# Designing a nanobody against a fungal peptidylprolyl isomerase

The target is a peptidylprolyl isomerase from Agaricomycetes incertae sedis.

Target sequence: MCFIGPTLTSSAFQGVTIEMITPGDGKNFPKKGDTVTIHYTGTLEDGTKFDSSVDRQKPFQTEIGVGKVIRGWDEGVPQLSLQQKAILTCTPDYAYGARGFPPIIPPNATLKFEVQLLSIN

Starting nanobody, numbered sequentially: QVQLVESGGGSAQPGGSLRLSCAVSGSISSILSLGWFRQAPGKQRELVARILVRMPLTNYADSVKGRFTISRDNGWNTVYLQSNSLKPEDSAVYYCNVDEKDDDDPSYYDYWGQGTQVTVSS

The predicted pose of the binder on its target:
């Protein structure tokens, strides 16, 4: 039996790290180009919430792995199995970089996302 | 590169609504955000609303919160501004704006449309 815990890239790469909160089904993972449906809550490193699909009561739907979302999600979300809840910690290069989205996301911000993968279509 | 064409401007009565549209063409994969700014005669250009491309995060000027809604289509070819409960103070030229970052270049590029006039009668 194989439990999929936090996934780390080899060679000290840390653009996105994944910390499991709730396991998924362990077998259905998004592939490049899949449409995923996610609930998320995004926070700055100090815990300030900047966005939440949960608060809007509307899951976010996107094509994954194709550059339609930040790189941290494109690389991190495919590592989640269906129904998994995890925290994705994204470095600035894997998020909004030196520009950010002021005043909501500062320049060079590390972002944390609590993400639940709801469906893969 | 990125080209922007606004439409939907015009005249409205106080309390009325207008829906502005901005057609975006060119390379969309490097767009960071889309937004609307406005400029009234004798005033500086000001932010109205912005939306991030790679996340549905929005930012509104205080003067329009609760009245205006920014949105975009799934393909990011069009960004909209639904402008409700219009006031004479909303009269201005409205400009579509795109912030672009080239992944291979640290530069950021800022693109603007030609503008569309919104006039709310007093």

Every structure and effect described here comes from computer modelling, and none has been measured.

## CDR2 and CDR3 contacts

What does Leu52→Met/Leu57→Pro/Asp99→Asn do to the starting nanobody?

Prediction: Binding weakens, and the mutant cannot be placed reliably. Originally, both CDR2 leucines rest against target Phe101, and CDR3 Asp99 forms a salt bridge with target Arg99. Asparagine removes that charge and proline restricts the backbone, but their effects cannot be separated.

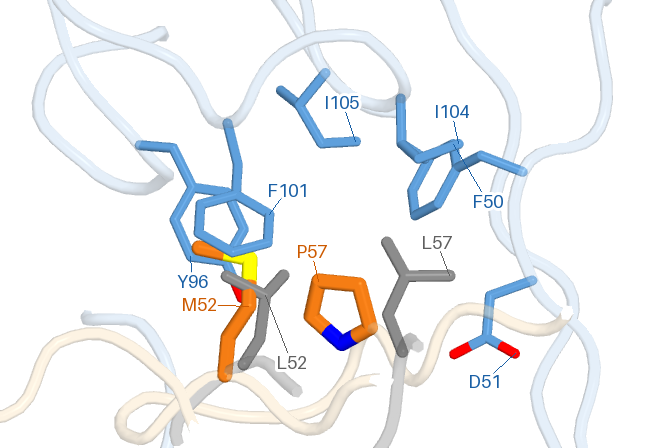
Leu57→Pro and Leu52→Met near target Tyr96, Phe101 and Ile104, with old side chains gray, new ones orange and target residues blue. Each close-up shows one of several predicted models, with close polar atoms joined by dashes; the description keeps to bonds found in a majority of the models.

How does Arg50→Val/Leu52→Asn fare?

Prediction: Affinity falls, again with no dependable pose. Binder Arg50 hydrogen-bonds to the backbone of target Pro102, which valine's side chain cannot do. Polar asparagine may also suit target Tyr96 and Phe101 poorly.

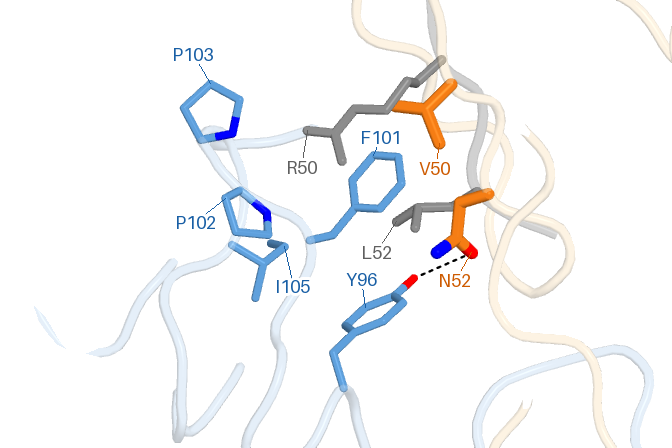
Leu52→Asn and Arg50→Val beside target Tyr96, Phe101 and Pro102.

What follows from Glu100→Thr in CDR3?

Prediction: Binding is essentially unchanged. Neither residue touches the target consistently, which probably explains the tolerance, although binder Leu32 loses contact with target Arg99. The starting design remains the current lead.

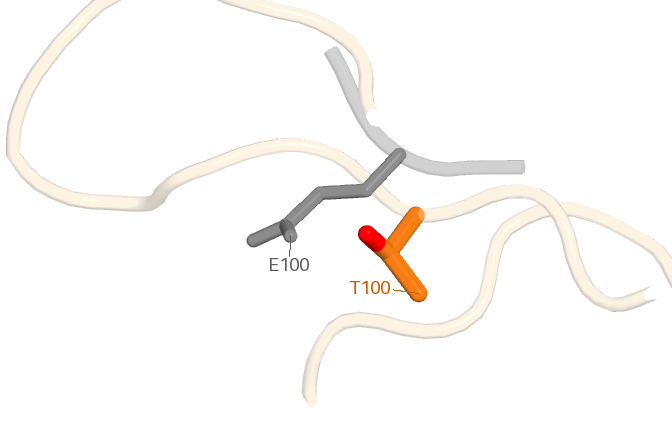
Glu100→Thr, with no target residue near enough to draw.

## CDR2 around target Phe101

What is the effect of Leu57→Phe alone?

Prediction: The mutant is less likely to bind, by the model, and its placement is uncertain. Leucine lies against target Asp51, Phe101, Ile104 and Ile105. A rigid ring may fit there less comfortably despite being hydrophobic.

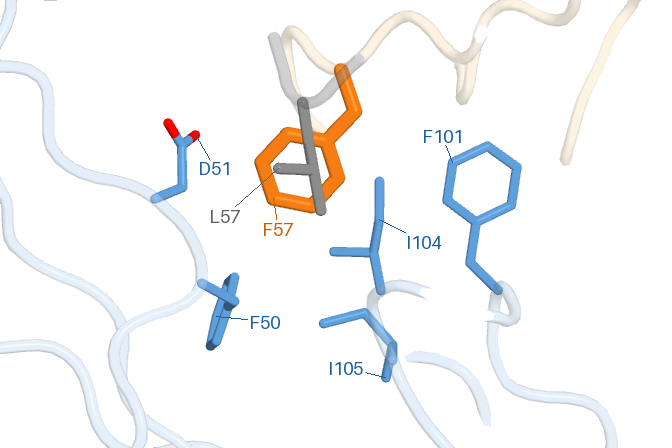
Leu57→Phe among target Asp51, Phe101, Ile104 and Ile105.

And Leu52→Ala alone?

Prediction: This edit strengthens binding, and the mutant becomes the current lead. Alanine keeps leucine's contact with target Phe101 but gives up Tyr96. Binder Asn59 now reaches target Pro103, while binder Leu32 leaves target Arg99. A smaller side chain may let CDR2 settle better against the aromatic rings.

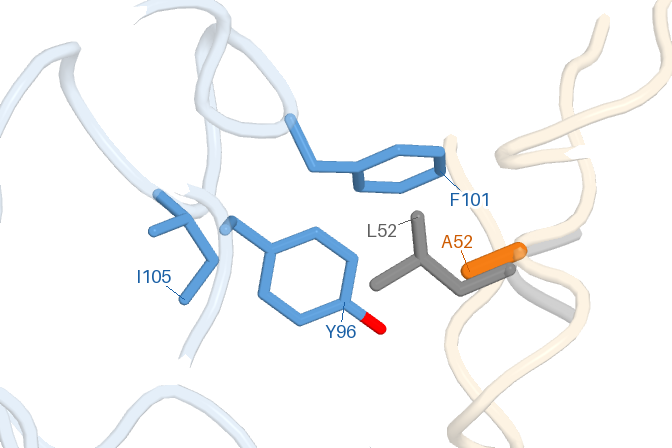
Leu52→Ala beside target Tyr96 and Phe101.

## The flanks of CDR2 and neighbouring loops

How does the current lead respond to Arg54→Glu/Leu57→Ser/Tyr108→Glu?

Prediction: Binding is reduced, and the nanobody shifts. Binder Glu54 loses arginine's contact with target Lys68 but hydrogen-bonds to Tyr40 and Tyr96. Binder Ser57 only grazes target Phe101 and Ile104, and CDR3 Glu108 scarcely reaches target Arg99, where tyrosine had packed. Lost hydrophobic contact may outweigh the new bonds.

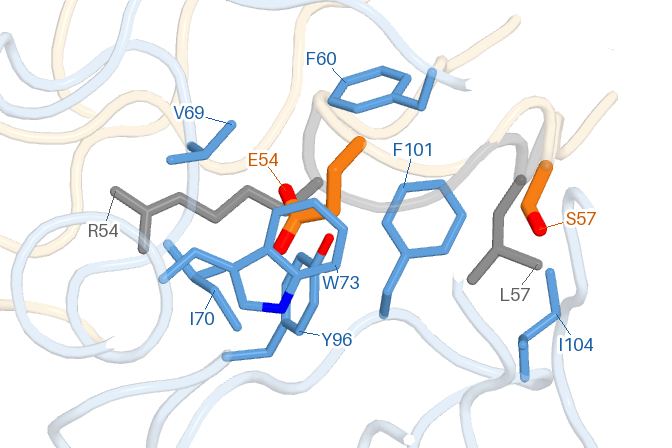
Arg54→Glu and Leu57→Ser near target Ile70, Tyr96 and Phe101, with the old binder laid onto the new pose.

What about Ser33→Met/Arg54→Gln?

Prediction: Affinity drops. CDR1 Met33 touches target Phe101, as serine did. Binder Gln54 stays against the target's Lys68–Ile70 loop and adds hydrogen bonds to its backbone at Gly67 and Ile70. However, binder Arg50 loses its bond to target Pro102 and approaches the like-charged target Arg99, a possible source of the penalty.

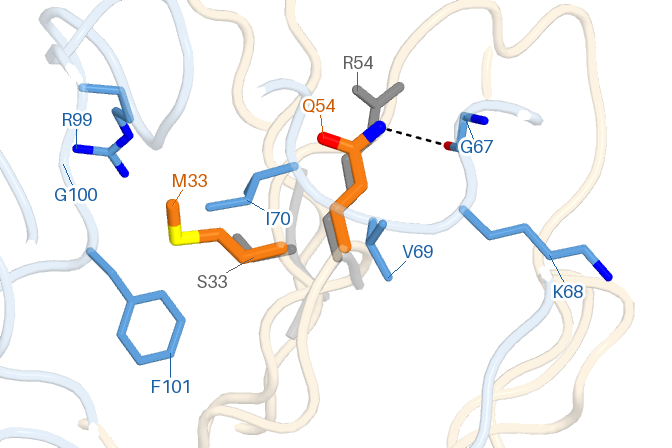
Arg54→Gln and Ser33→Met with target Gly67, Lys68, Ile70 and Phe101.

How does Ala52→Ile/Pro56→Met fare?

Prediction: The pair is severely damaging and leaves no reliable pose. Binder Pro56 had rested on target Tyr40 and Phe60, both on strands. Methionine removes proline's backbone constraint, while isoleucine returns bulk beside target Phe101. Either could disturb CDR2.

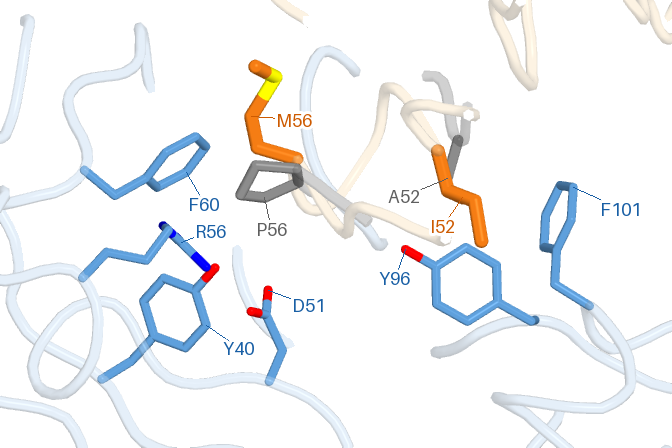
Pro56→Met and Ala52→Ile near target Tyr40, Phe60 and Phe101.

What happens with Leu57→Phe/Asp99→Val/Tyr108→Asn?

Prediction: Binding weakens. Binder Phe57 is accommodated this time, hydrogen-bonding through its backbone to target Asp51 but losing leucine's contact with Tyr96. Binder Val99 and Asn108 both touch target Arg99, without the former salt bridge. Binder Met55 also loses target Tyr40, so no single cause stands out.

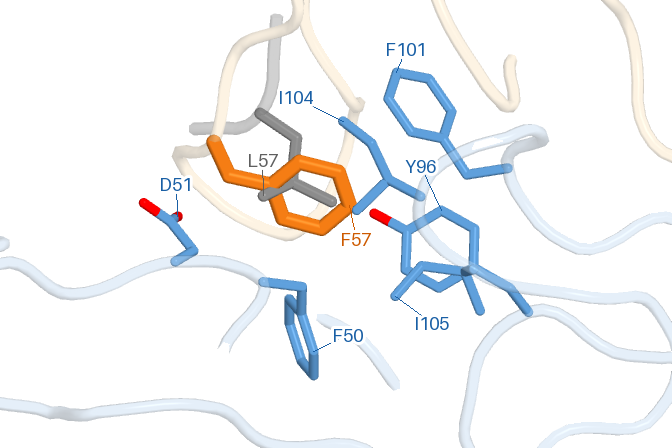
Leu57→Phe near target Phe50, Asp51, Tyr96 and Phe101.

## The aromatic pocket and its rim

What does Ala52→Trp/Met55→Val do?

Prediction: Affinity falls sharply, and the model finds no convincing arrangement. Binder Met55 had reached a pocket lined by target Tyr40, Ile70, Trp73, Tyr96 and Phe113. Valine may be too short to fill it, and tryptophan may crowd target Phe101.

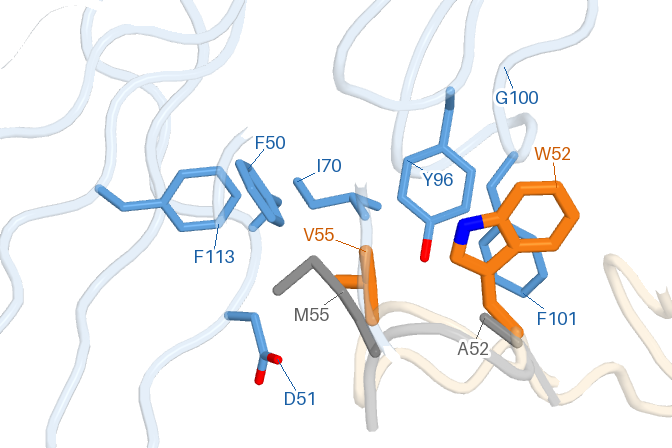
Met55→Val and Ala52→Trp near target Ile70, Tyr96, Phe101 and Phe113, with the mutant laid onto the earlier design's pose.

What is the result of Arg50→Lys/Asp99→Pro/Tyr108→Phe?

Prediction: Binding is improved, making this the current lead. Binder Lys50 preserves arginine's packing on target Phe101 and its bond to Pro102. Binder Pro99 gives up the salt bridge to target Arg99, and Phe108 makes no consistent contact.

Elsewhere, binder Leu32 gains target Tyr96, and binder Arg54 bonds to the backbone of target Gly67. Binder Met55 trades target Tyr40 and Trp73 for Phe50. The loops may be better seated, but no individual edit can take the credit.

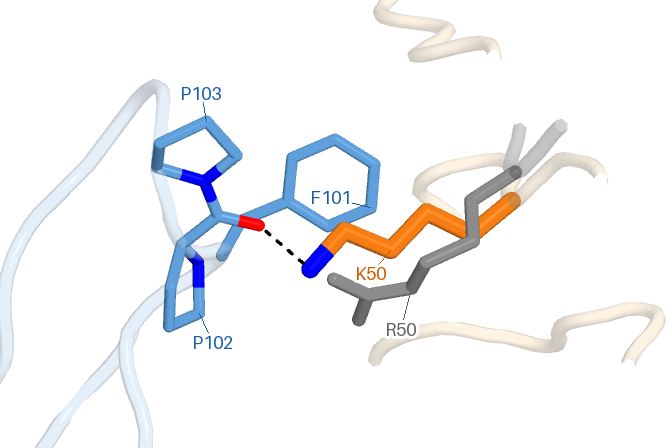
Arg50→Lys beside target Phe101, Pro102 and Pro103.

## The target loop from Arg99 to Ile105

How does Ser33→His/Asn59→Gly affect the current lead?

Prediction: The mutant is far less likely to bind, and its pose is unresolved. Binder Ser33 had touched target Phe101, and binder Asn59 target Ile104. Histidine may crowd the first contact, while glycine has no side chain to maintain the second.

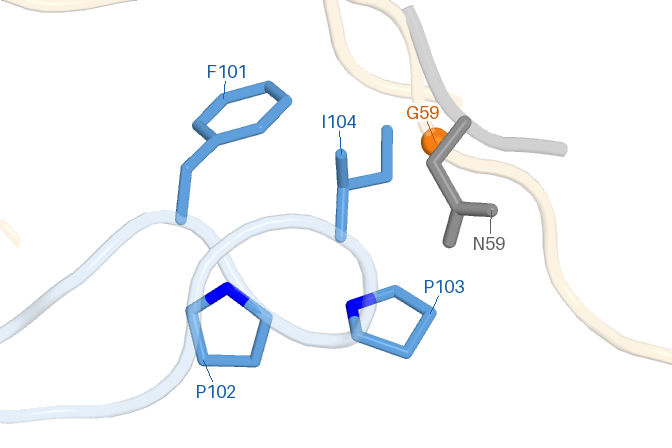
Asn59→Gly near target Pro103 and Ile104.

What follows from Ala52→Phe/Pro99→Trp/Glu100→Trp?

Prediction: Binding is greatly reduced, with no trustworthy pose. In the current lead, binder Ala52 meets target Tyr96 and Phe101, while CDR3 Pro99 brushes target Arg99 and the Glu100 backbone hydrogen-bonds to it. Three large rings may demand too much room.

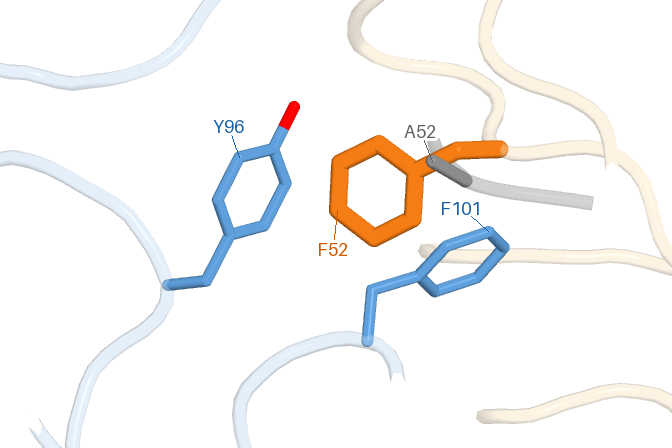
Ala52→Phe beside target Tyr96 and Phe101.

What about Arg54→Lys/Asn59→Phe?

Prediction: Affinity rises, and this mutant takes over as the current lead. Binder Lys54 keeps the hydrogen bonds to target Gly67 and Tyr96, although it loses the Lys68 contact and a backbone bond to Ile70. Binder Phe59 covers target Pro103 as well as Ile104. Aromatic rings pack well on proline, a plausible benefit, but neither edit is tested alone.

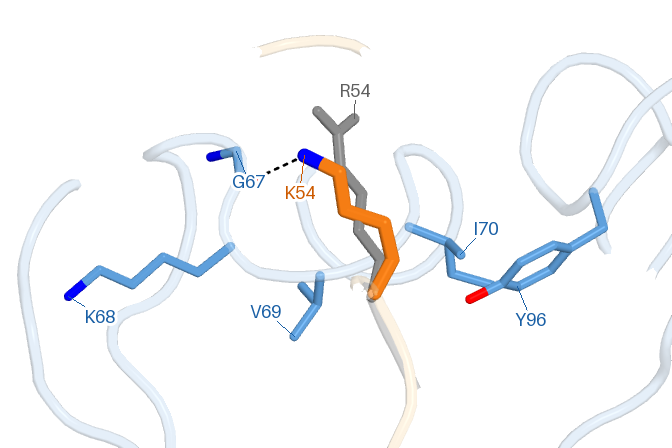
Arg54→Lys with target Gly67, Val69, Ile70 and Tyr96.

## CDR2 beside target Phe50 and Asp51

How does Ile51→Asn/Val53→Pro/Leu57→Phe fare?

Prediction: The combination weakens binding markedly. Binder Asn51 only skims target Phe101, as isoleucine did, and Phe57 keeps leucine's partners. Binder Pro53 engages target Tyr96 and Phe101 more than valine did. Yet binder Leu32 and Ala52 lose target Tyr96, and binder Lys54 loses its bond to target Gly67. A distorted CDR2 is possible, though the contacts do not fully explain so large a drop.

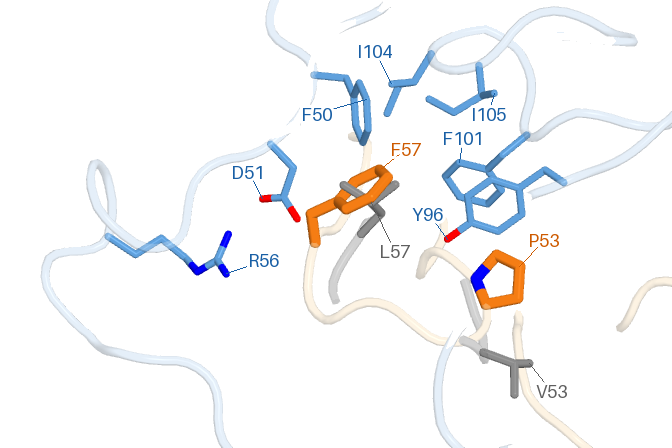
Leu57→Phe and Val53→Pro near target Phe50, Asp51, Tyr96 and Phe101.

What does Leu57→Arg do by itself?

Prediction: The edit is strongly damaging. Arginine hydrogen-bonds to the backbone of target Phe50 and touches Asp51 and Ile104, but forms no salt bridge and loses leucine's packing on Phe50 and Phe101. Binder Met55 also leaves target Phe113. Charge seems a poor substitute for hydrophobic fit here.

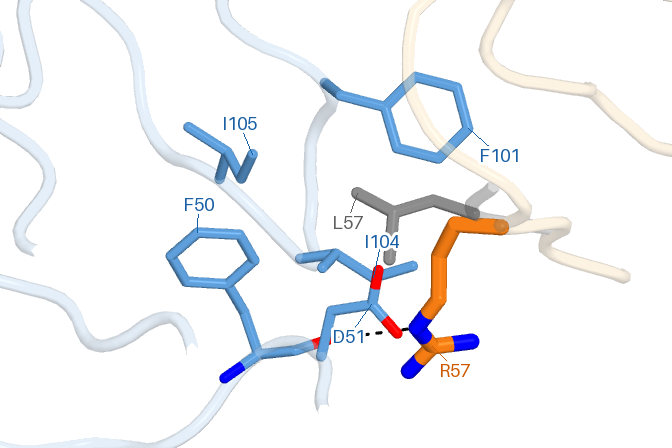
Leu57→Arg among target Phe50, Asp51, Phe101 and Ile104.

## The complete interface

The best design carries Arg50→Lys/Leu52→Ala/Arg54→Lys/Asn59→Phe/Asp99→Pro/Tyr108→Phe. Its interface is confidently modelled, and its predicted binding is far stronger than that of the starting nanobody.

Final sequence: QVQLVESGGGSAQPGGSLRLSCAVSGSISSILSLGWFRQAPGKQRELVAKIAVKMPLTFYADSVKGRFTISRDNGWNTVYLQSNSLKPEDSAVYYCNVPEKDDDDPSFYDYWGQGTQVTVSS

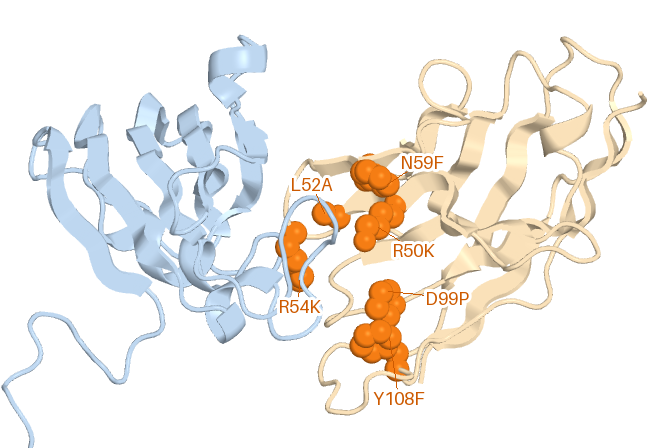
The final complex, with the target pale blue, the binder pale orange and side chains that differ from the start as orange spheres.

## What this target wants from a binder

The predictions favor an interface carried by CDR2. At its centre, binder Met55 extends a flexible hydrophobic chain toward target Phe50, Ile70, Tyr96 and Phe113, while binder Pro56 rests on target Tyr40 and Phe60. Both are changed only alongside position 52, so their importance is partly inferred from contacts.

The clearest preferences are a small alanine at binder position 52 and leucine at 57, both against target Phe101. At the edges, the predictions favor long side chains that donate hydrogen bonds to the target backbone: binder Lys50 to Pro102 and binder Lys54 to Gly67. An aromatic ring at binder position 59 appears to suit target Pro103 and Ile104.

CDR3 seems more adaptable. The salt bridge from binder Asp99 is dispensable, and in the final model binder Glu100, Phe108 and Asp110 engage target Arg99, the last through a salt bridge of its own.

The predictions argue against arginine or phenylalanine at binder position 57 and, less directly, against bulk at 52 or replacing Ser33 with something larger. Extra hydrogen bonds are not enough when the surrounding packing is lost.